User: The target is a putative OsmC-like protein from Kutzneria.

Target sequence: MTVSVQRVGEGRFVARTASGATVDVGGPGFSPVELLEAALAACAAMTAEQLITRRAGADSTFTVVATGAEAEHEVRGVDVAFDLPADEPLATVVPRAVARACKVSRTVEHGAPVAVHLRPE

Starting nanobody, numbered sequentially along the chain: QVQLQESGGGLVQAGGSLTLSCAVSGLTFSDAVMGWFRQAPGKEREFVAAILVRVDFTYYTDSVKGRFTISRDNAKNTVFLQMNSLKPEDTAVYYCAARRPGFGGFLTARSSYDYWGQGTQVTVSS

Predicted structure:
């Protein structure tokens, strides 16, 4: 799975997936930290979707809010919270389900190597 | 150890105002998720308002929107609930609740909060 980010103007970039989906980055678009937050929120939402819709119906809506704690050179942590009406059984089950199944949150929590390479010559 | 201490409850006439305070220690306040819940006699503890302290993001139950305001003072590690246009149905014990950053908590669910104060009584007379 590969994503590219192409500069299309001053401070303006476009991220593209292999399937052709795009997201604007820079300026009025997403910041890199907002993309990290969006990845965590989306992962939580997608993992919990069936649990929530079984109780609230196939047409139910809900929002997931991701909040990063930024420091000078890094994001120290990200809170991810569900914004929907009170439902104590869901509030008990959903955190466990997303913690077990979300690759994005597990990768962020455990850390992974990141390397920057330039083509030689 | 995390401690939450509410204050500011009391007796007030309908249409009046009160401000509740919740002093917090034992956690990194700027990262906290804070909430106010209330419990009327014979009812379960119910969600009132929440704040994501770092970003000042607030959320309210429908019955208090426009009347109640949740806020914080980072210097004092304190969360407030400003309650205006009070009604007799607002009569309850009000609890401050807190949790650290996490993954998948519900803003509106009491089970998503790990730490609780002892509560402060608010009584609104007709």
């Amino acid at each position: 799975m590969t994503v590219s980010v192409q500069r299309v103007g001053e401070g303006r970039f476009v991220a593209r997936t292999a399937s052709g989906a795009t997201v604007d980055v820079g300026g009025p678009g997403f910041s890199p930290v907002e993309l990290l937050e969006a990845a965590l929120a989306a992962c939580a939402a997608m993992t919990a979707e069936q649990l929530i819709t079984r109780r609230a119906g196939a047409d139910s809506t809900f929002t997931v809010v991701a909040t990063g704690a930024e420091a000078e050179h890094e994001v120290r942590g990200v809170d991810v919270a569900f914004d929907l009406p009170a439902d104590e059984p869901l509030a008990t089950v959903v955190p466990r389900a997303v913690a077990r199944a979300c690759k994005v949150s597990r990768t962020v929590e455990h850390g992974a190597p990141v390397a920057v390479h330039l083509r030689p010559e | 150890q995390v401690q939450l201490q509410e204050s500011g409850g009391g007796l007030v006439q309908a249409g009046g105002s009160l401000t509740l305070s919740c002093a917090v220690s034992g956690l990194t306040f700027s990262d906290a998720v804070m909430g106010w819940f209330r419990q009327a006699p014979g009812k379960e503890r119910e969600f009132v308002a929440a704040i994501l302290v770092r970003v000042d993001f607030t959320y309210y139950t429908d019955s208090v929107k426009g009347r109640f305001t949740i806020s914080r003072d980072n210097a004092k590690n304190t969360v407030f609930l400003q309650m205006n246009s009070l009604k007799p149905e607002d009569t309850a014990v009000y609890y401050c609740a807190a949790r650290r950053p996490g993954f998948g908590g519900f803003l509106t669910a009491r089970s998503s909060y790990d730490y609780w104060g002892q509560g402060t009584q608010v009584t609104v007379s007709s």

Expert: Every structure and binding outcome here is a computed prediction, not a measurement.

User: Does S111Q in the nanobody weaken or strengthen binding to the target?

Expert: It is predicted to weaken it sharply. S111, in CDR3, hydrogen bonds to the target's helical E88 through both its backbone and its side chain. With glutamine, the model cannot place the binder reliably. Glutamine can also form hydrogen bonds, so its extra length is the likely problem. The starting design remains the reference.

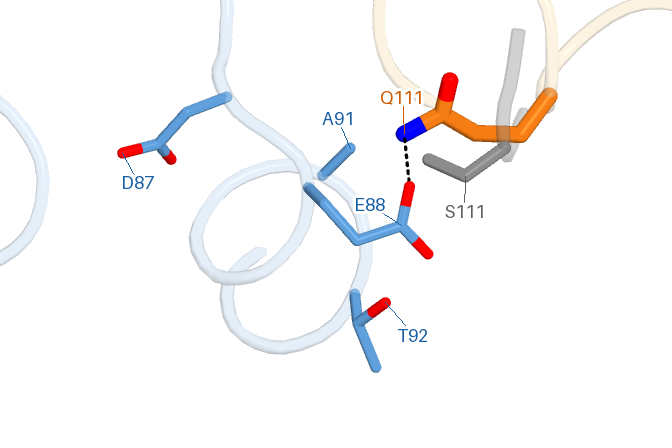
S111Q near the target's E88, A91 and T92, with the old side chain gray, the new one orange and target residues blue. Only one of the repeated predictions is pictured each time, with dashes for its possible hydrogen bonds; a bond that most other predictions lack is treated as absent in the text.

User: If G105L were adopted, would it be worth keeping for binding purposes?

Expert: No, predicted binding declines steeply. G105, also in CDR3, pairs its backbone with the target's strand residues V80 and F82. The leucine mutant has no dependable bound structure. Adding a side chain may crowd this close pairing or restrict the loop's shape, at least in this design.

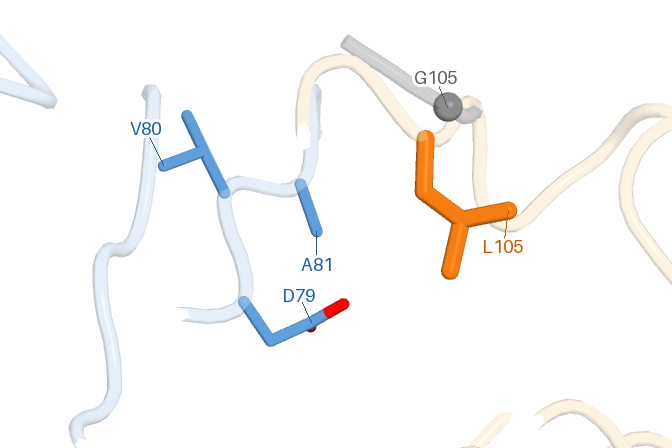
G105L beside the target's D79, V80 and A81.

User: Good or bad for binding: P101F?

Expert: Good, according to the prediction. The proline in CDR3 touches only the target's D79, whereas phenylalanine spreads across T67, A69, V78 and D79. The binder's G105 loses its backbone hydrogen bond to the target's V80, but covering more of the strand surface with a broad ring appears to outweigh that. This mutant becomes the reference.

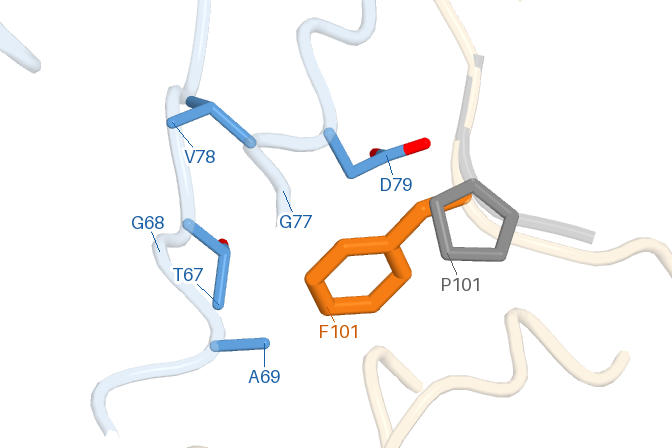
P101F with the target's T67, A69, V78 and D79.

User: Is F103Y expected to be affinity-enhancing or affinity-reducing?

Expert: It is expected to be strongly reducing. F103 in CDR3 sits in a largely nonpolar pocket formed by the target's A44, V80, V98, C102 and S105. Tyrosine ends up outside it, just grazing D79, which suggests that the pocket cannot accommodate the added hydroxyl.

Other binder residues are disturbed too. G105 regains its bond to the target's V80, but G102 loses its own, D31 loses a salt bridge to the target's R76, and R54 leaves the target's T67.

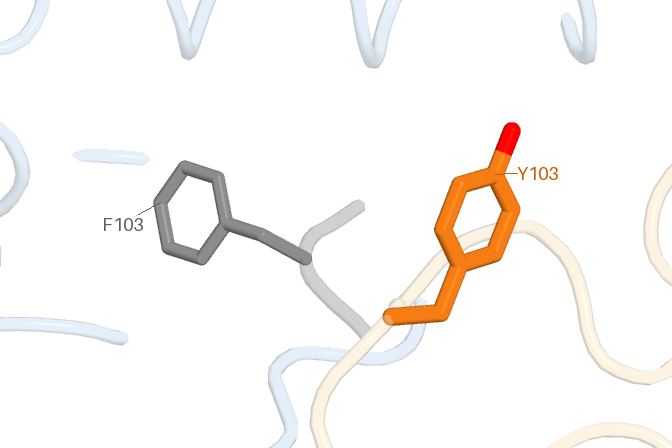
F103Y, with the old binder laid onto the new pose and no target residue close enough to draw.

User: Does F101L strengthen binding or weaken it?

Expert: It weakens it in the model. Leucine touches the target's G77 and D79 but gives up the ring's contacts with T67, A69 and V78, and the binder's R54 also loses contact with T67. Since phenylalanine beats both proline and leucine, this surface seems to reward a wide, flat side chain more than nonpolar character alone. F101 stays.

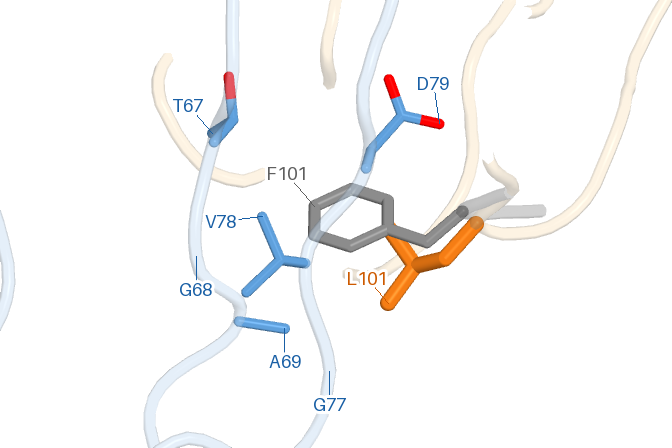
F101L with the target's T67, A69, G77, V78 and D79.

User: Would G102F be worth keeping?

Expert: No, computed binding falls heavily. The backbone of G102 in CDR3 hydrogen bonds to the target's D79 and V80, and with phenylalanine no trustworthy complex emerges. Glycine probably lets the loop come close and bend in a way that a bulky residue cannot.

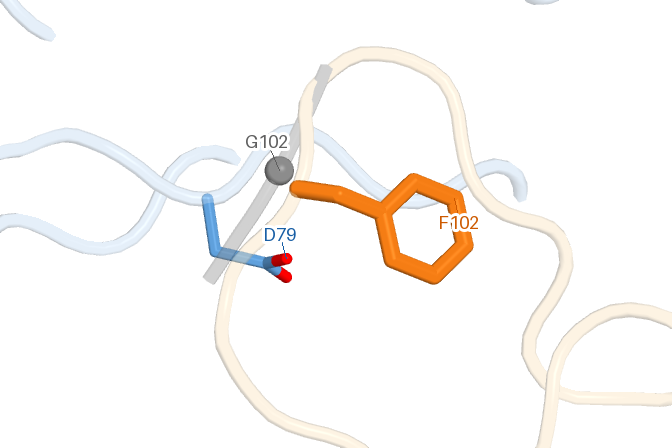
G102F beside the target's D79.

User: Is G104N good or bad for binding?

Expert: Very bad, as predicted. G104 follows the pocket-filling F103 in CDR3 and makes a backbone hydrogen bond with the target's V80. Asparagine leaves the binder's position uncertain. It can often adopt glycine-like backbone angles, so the difficulty may be fitting a polar side chain into tight, nonpolar surroundings.

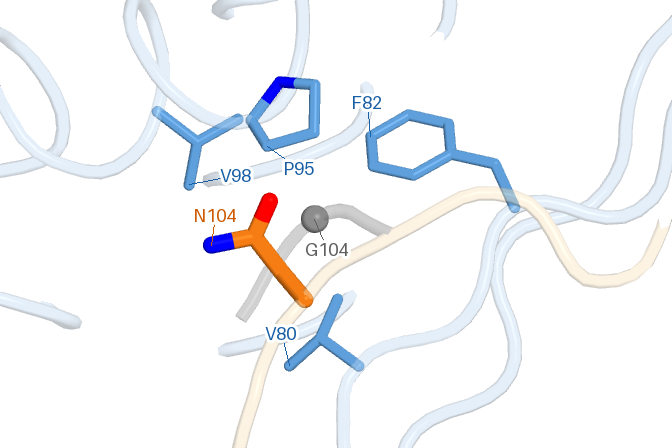
G104N among the target's V80, F82, P95 and V98.

User: Should S111H be expected to enhance affinity or reduce it?

Expert: It is expected to reduce it greatly. Histidine replaces the serine that hydrogen bonds to the target's E88, and the model again finds no convincing way to dock the binder. Both larger polar residues fare poorly here, suggesting that the site needs a short hydrogen bond donor.

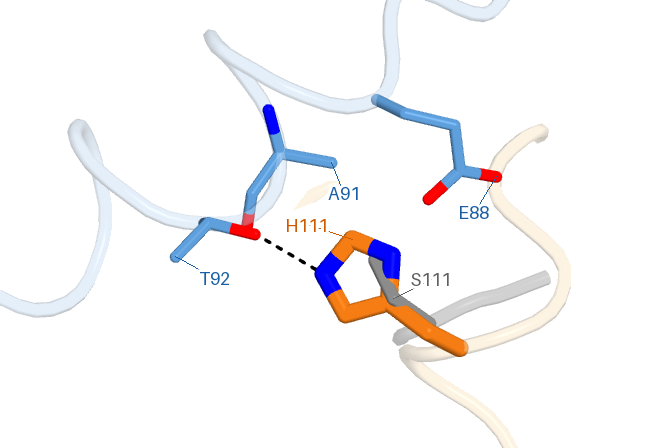
S111H near the target's E88, A91 and T92.

User: Does D31V weaken or strengthen binding?

Expert: The prediction is a large weakening. D31 in CDR1 forms a salt bridge with the target's R76, and valine trades that for a nonpolar contact with A69. The binder's R54 and F101 both gain contacts with the target's G68, and R54 no longer sits close to the similarly charged R76. Those changes do not compensate, which points to the salt bridge as the more valuable interaction.

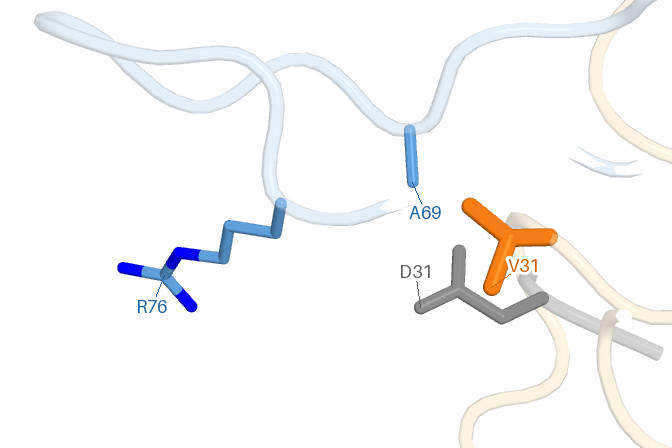
D31V with the target's A69 and R76.

User: If Y59I were adopted, would it be worth keeping?

Expert: Yes, modelled binding improves with it. Position 59 in CDR2 rests against the target's D83 whether it is tyrosine or isoleucine, so the contacts do not explain the gain. This mutant, carrying P101F and Y59I, is the new reference.

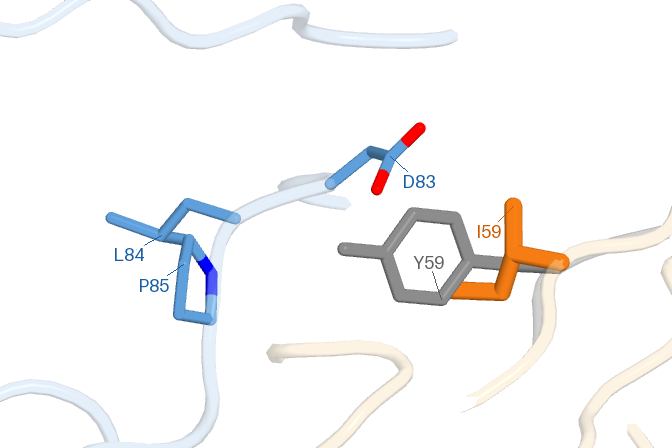
Y59I beside the target's D83, L84 and P85.

User: Good or bad for binding: G105I?

Expert: Bad by a wide margin, in the prediction. Isoleucine keeps glycine's backbone bond to the target's F82, restores the one to V80 and touches A81. Elsewhere in the binder, F103 reaches the target's L40 while F101 loses T67. These mostly added contacts do not account for such a large drop. Glycine stays.

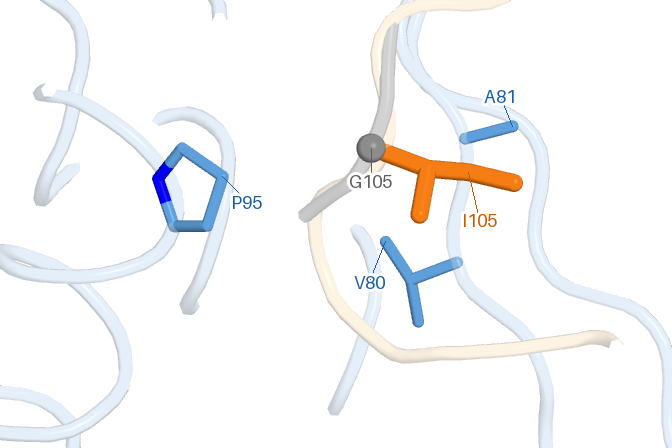
G105I with the target's V80, A81 and P95.

User: Is F106K expected to raise or lower affinity?

Expert: It is expected to lower it drastically. F106 in CDR3 lies in a hydrophobic patch made of the target's F82, L84, L90, A91 and V94. The lysine mutant yields no reliable binding arrangement, plausibly because it would bury a charge among side chains that cannot pair with it.

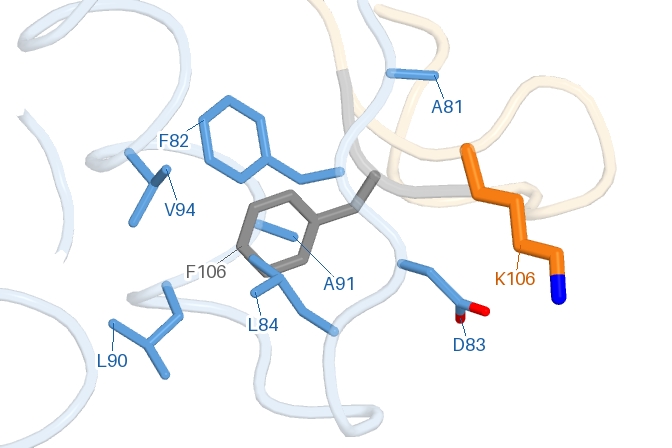
F106K among the target's F82, L84, L90, A91 and V94.

User: And does F106M weaken or strengthen binding?

Expert: Neither; predicted binding is about steady. Methionine keeps the contacts with the target's L84, L90 and A91, and exchanges F82 and V94 for the loop residues A86 and D87. The binder's G105 also recovers its backbone bond to the target's V80. Set beside lysine, this suggests that the patch needs a sizeable nonpolar group, though not necessarily a ring. The reference keeps F106.

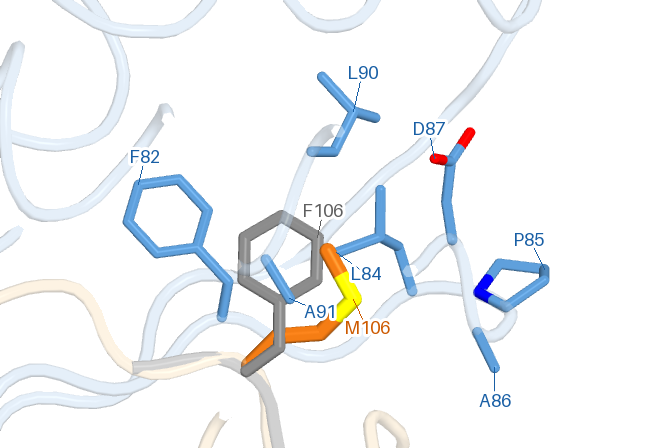
F106M with the target's F82, L84, A86, D87, L90 and A91.

User: Would F57Y be worth adopting for binding purposes?

Expert: Yes, binding is predicted to improve. The ring at position 57 in CDR2 still lies against the target's V65, and the new hydroxyl can hydrogen bond to the target's D83, the likely source of the gain. The same chemical change that appears to dislodge F103 from its nonpolar pocket finds a polar partner here. F57Y joins P101F and Y59I in the reference.

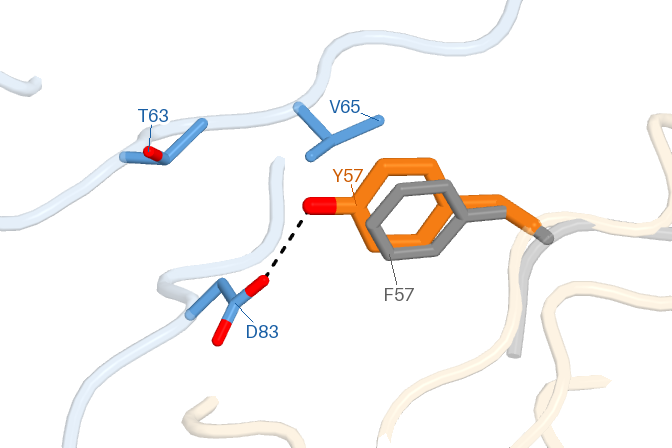
F57Y with the target's T63, V65 and D83.

User: Is T108S good or bad for binding?

Expert: Neither, as far as the model shows. Like threonine, serine at this CDR3 position hydrogen bonds to the backbone of the target's loop residues L84 and A86, and sits against A86. The shared hydroxyl seems to do the work, with threonine's methyl adding little. The reference retains T108.

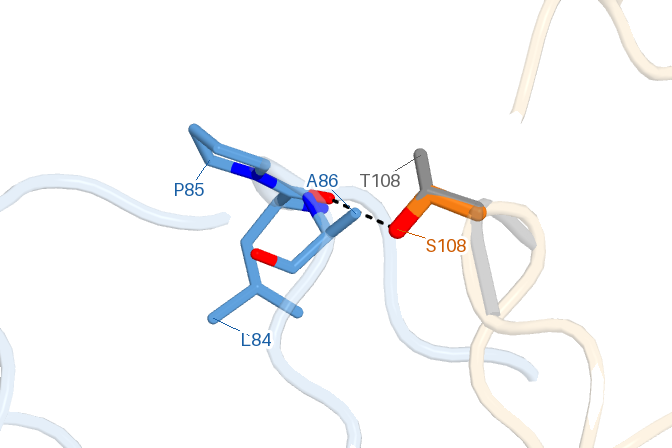
T108S beside the target's L84, P85 and A86.

User: On the current reference, is G105I expected to be affinity-enhancing or affinity-reducing?

Expert: It is expected to be neither. Isoleucine again pairs its backbone with the target's V80 and F82, where glycine bonds only to F82, but its side chain now touches P95 instead of A81. The binder's Y57 and L107 gain packing contacts with the target's D83, while F101 again loses T67.

This reference differs only by F57Y from the one in which G105I does so poorly, so tolerance at position 105 appears to depend on the rest of the binder. The contacts do not establish why. With no gain, G105 stays.

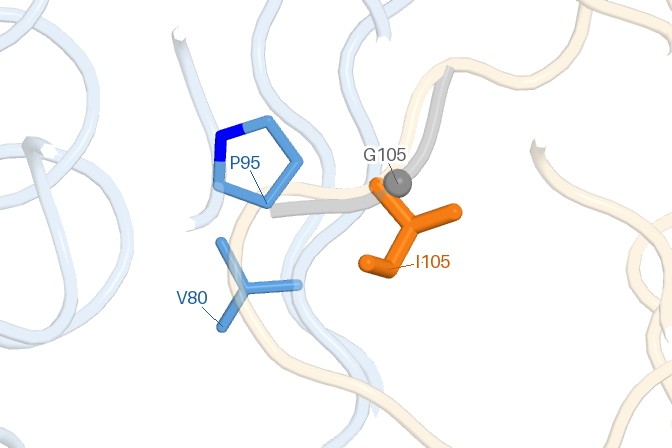
G105I with the target's V80 and P95.

User: Which design is best overall?

Expert: The one combining F57Y, Y59I and P101F. It is predicted to bind far better than the starting nanobody, and its interface is modelled with confidence.

Final sequence: QVQLQESGGGLVQAGGSLTLSCAVSGLTFSDAVMGWFRQAPGKEREFVAAILVRVDYTIYTDSVKGRFTISRDNAKNTVFLQMNSLKPEDTAVYYCAARRFGFGGFLTARSSYDYWGQGTQVTVSS

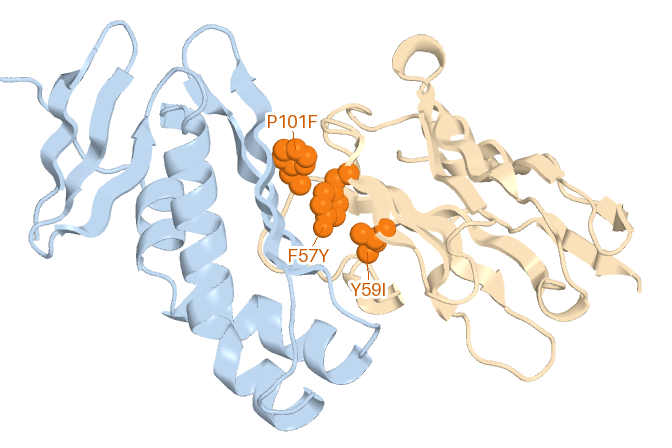
The whole final complex, with the target pale blue, the binder pale orange and the side chains that differ from the start as orange spheres.

User: What does this target want from a binder?

Expert: The predictions favor a CDR3 that runs closely along the target's strand from D79 to F82, held by backbone hydrogen bonds. Glycine is the safest choice at binder positions 102, 104 and 105, although isoleucine at 105 is tolerated in one background.

Nonpolar side chains anchor that loop. The models prefer a broad ring at 101 over the target's T67, A69 and V78, phenylalanine at 103 in the pocket by the target's V80 and V98, and phenylalanine or methionine at 106 against the target's L84, L90 and A91.

Around this core, they favor well-matched polar groups: aspartate at 31 for the target's R76, tyrosine at 57 for its D83, a small hydroxyl-bearing residue at 108 for the backbone of its L84 and A86, and serine at 111 for its E88. Isoleucine is preferred to tyrosine at 59, for unclear reasons.

The predictions argue against a hydroxyl on the ring at 103, a charge at 106, added bulk at 102, 104 or 111, and giving up the salt bridge at 31.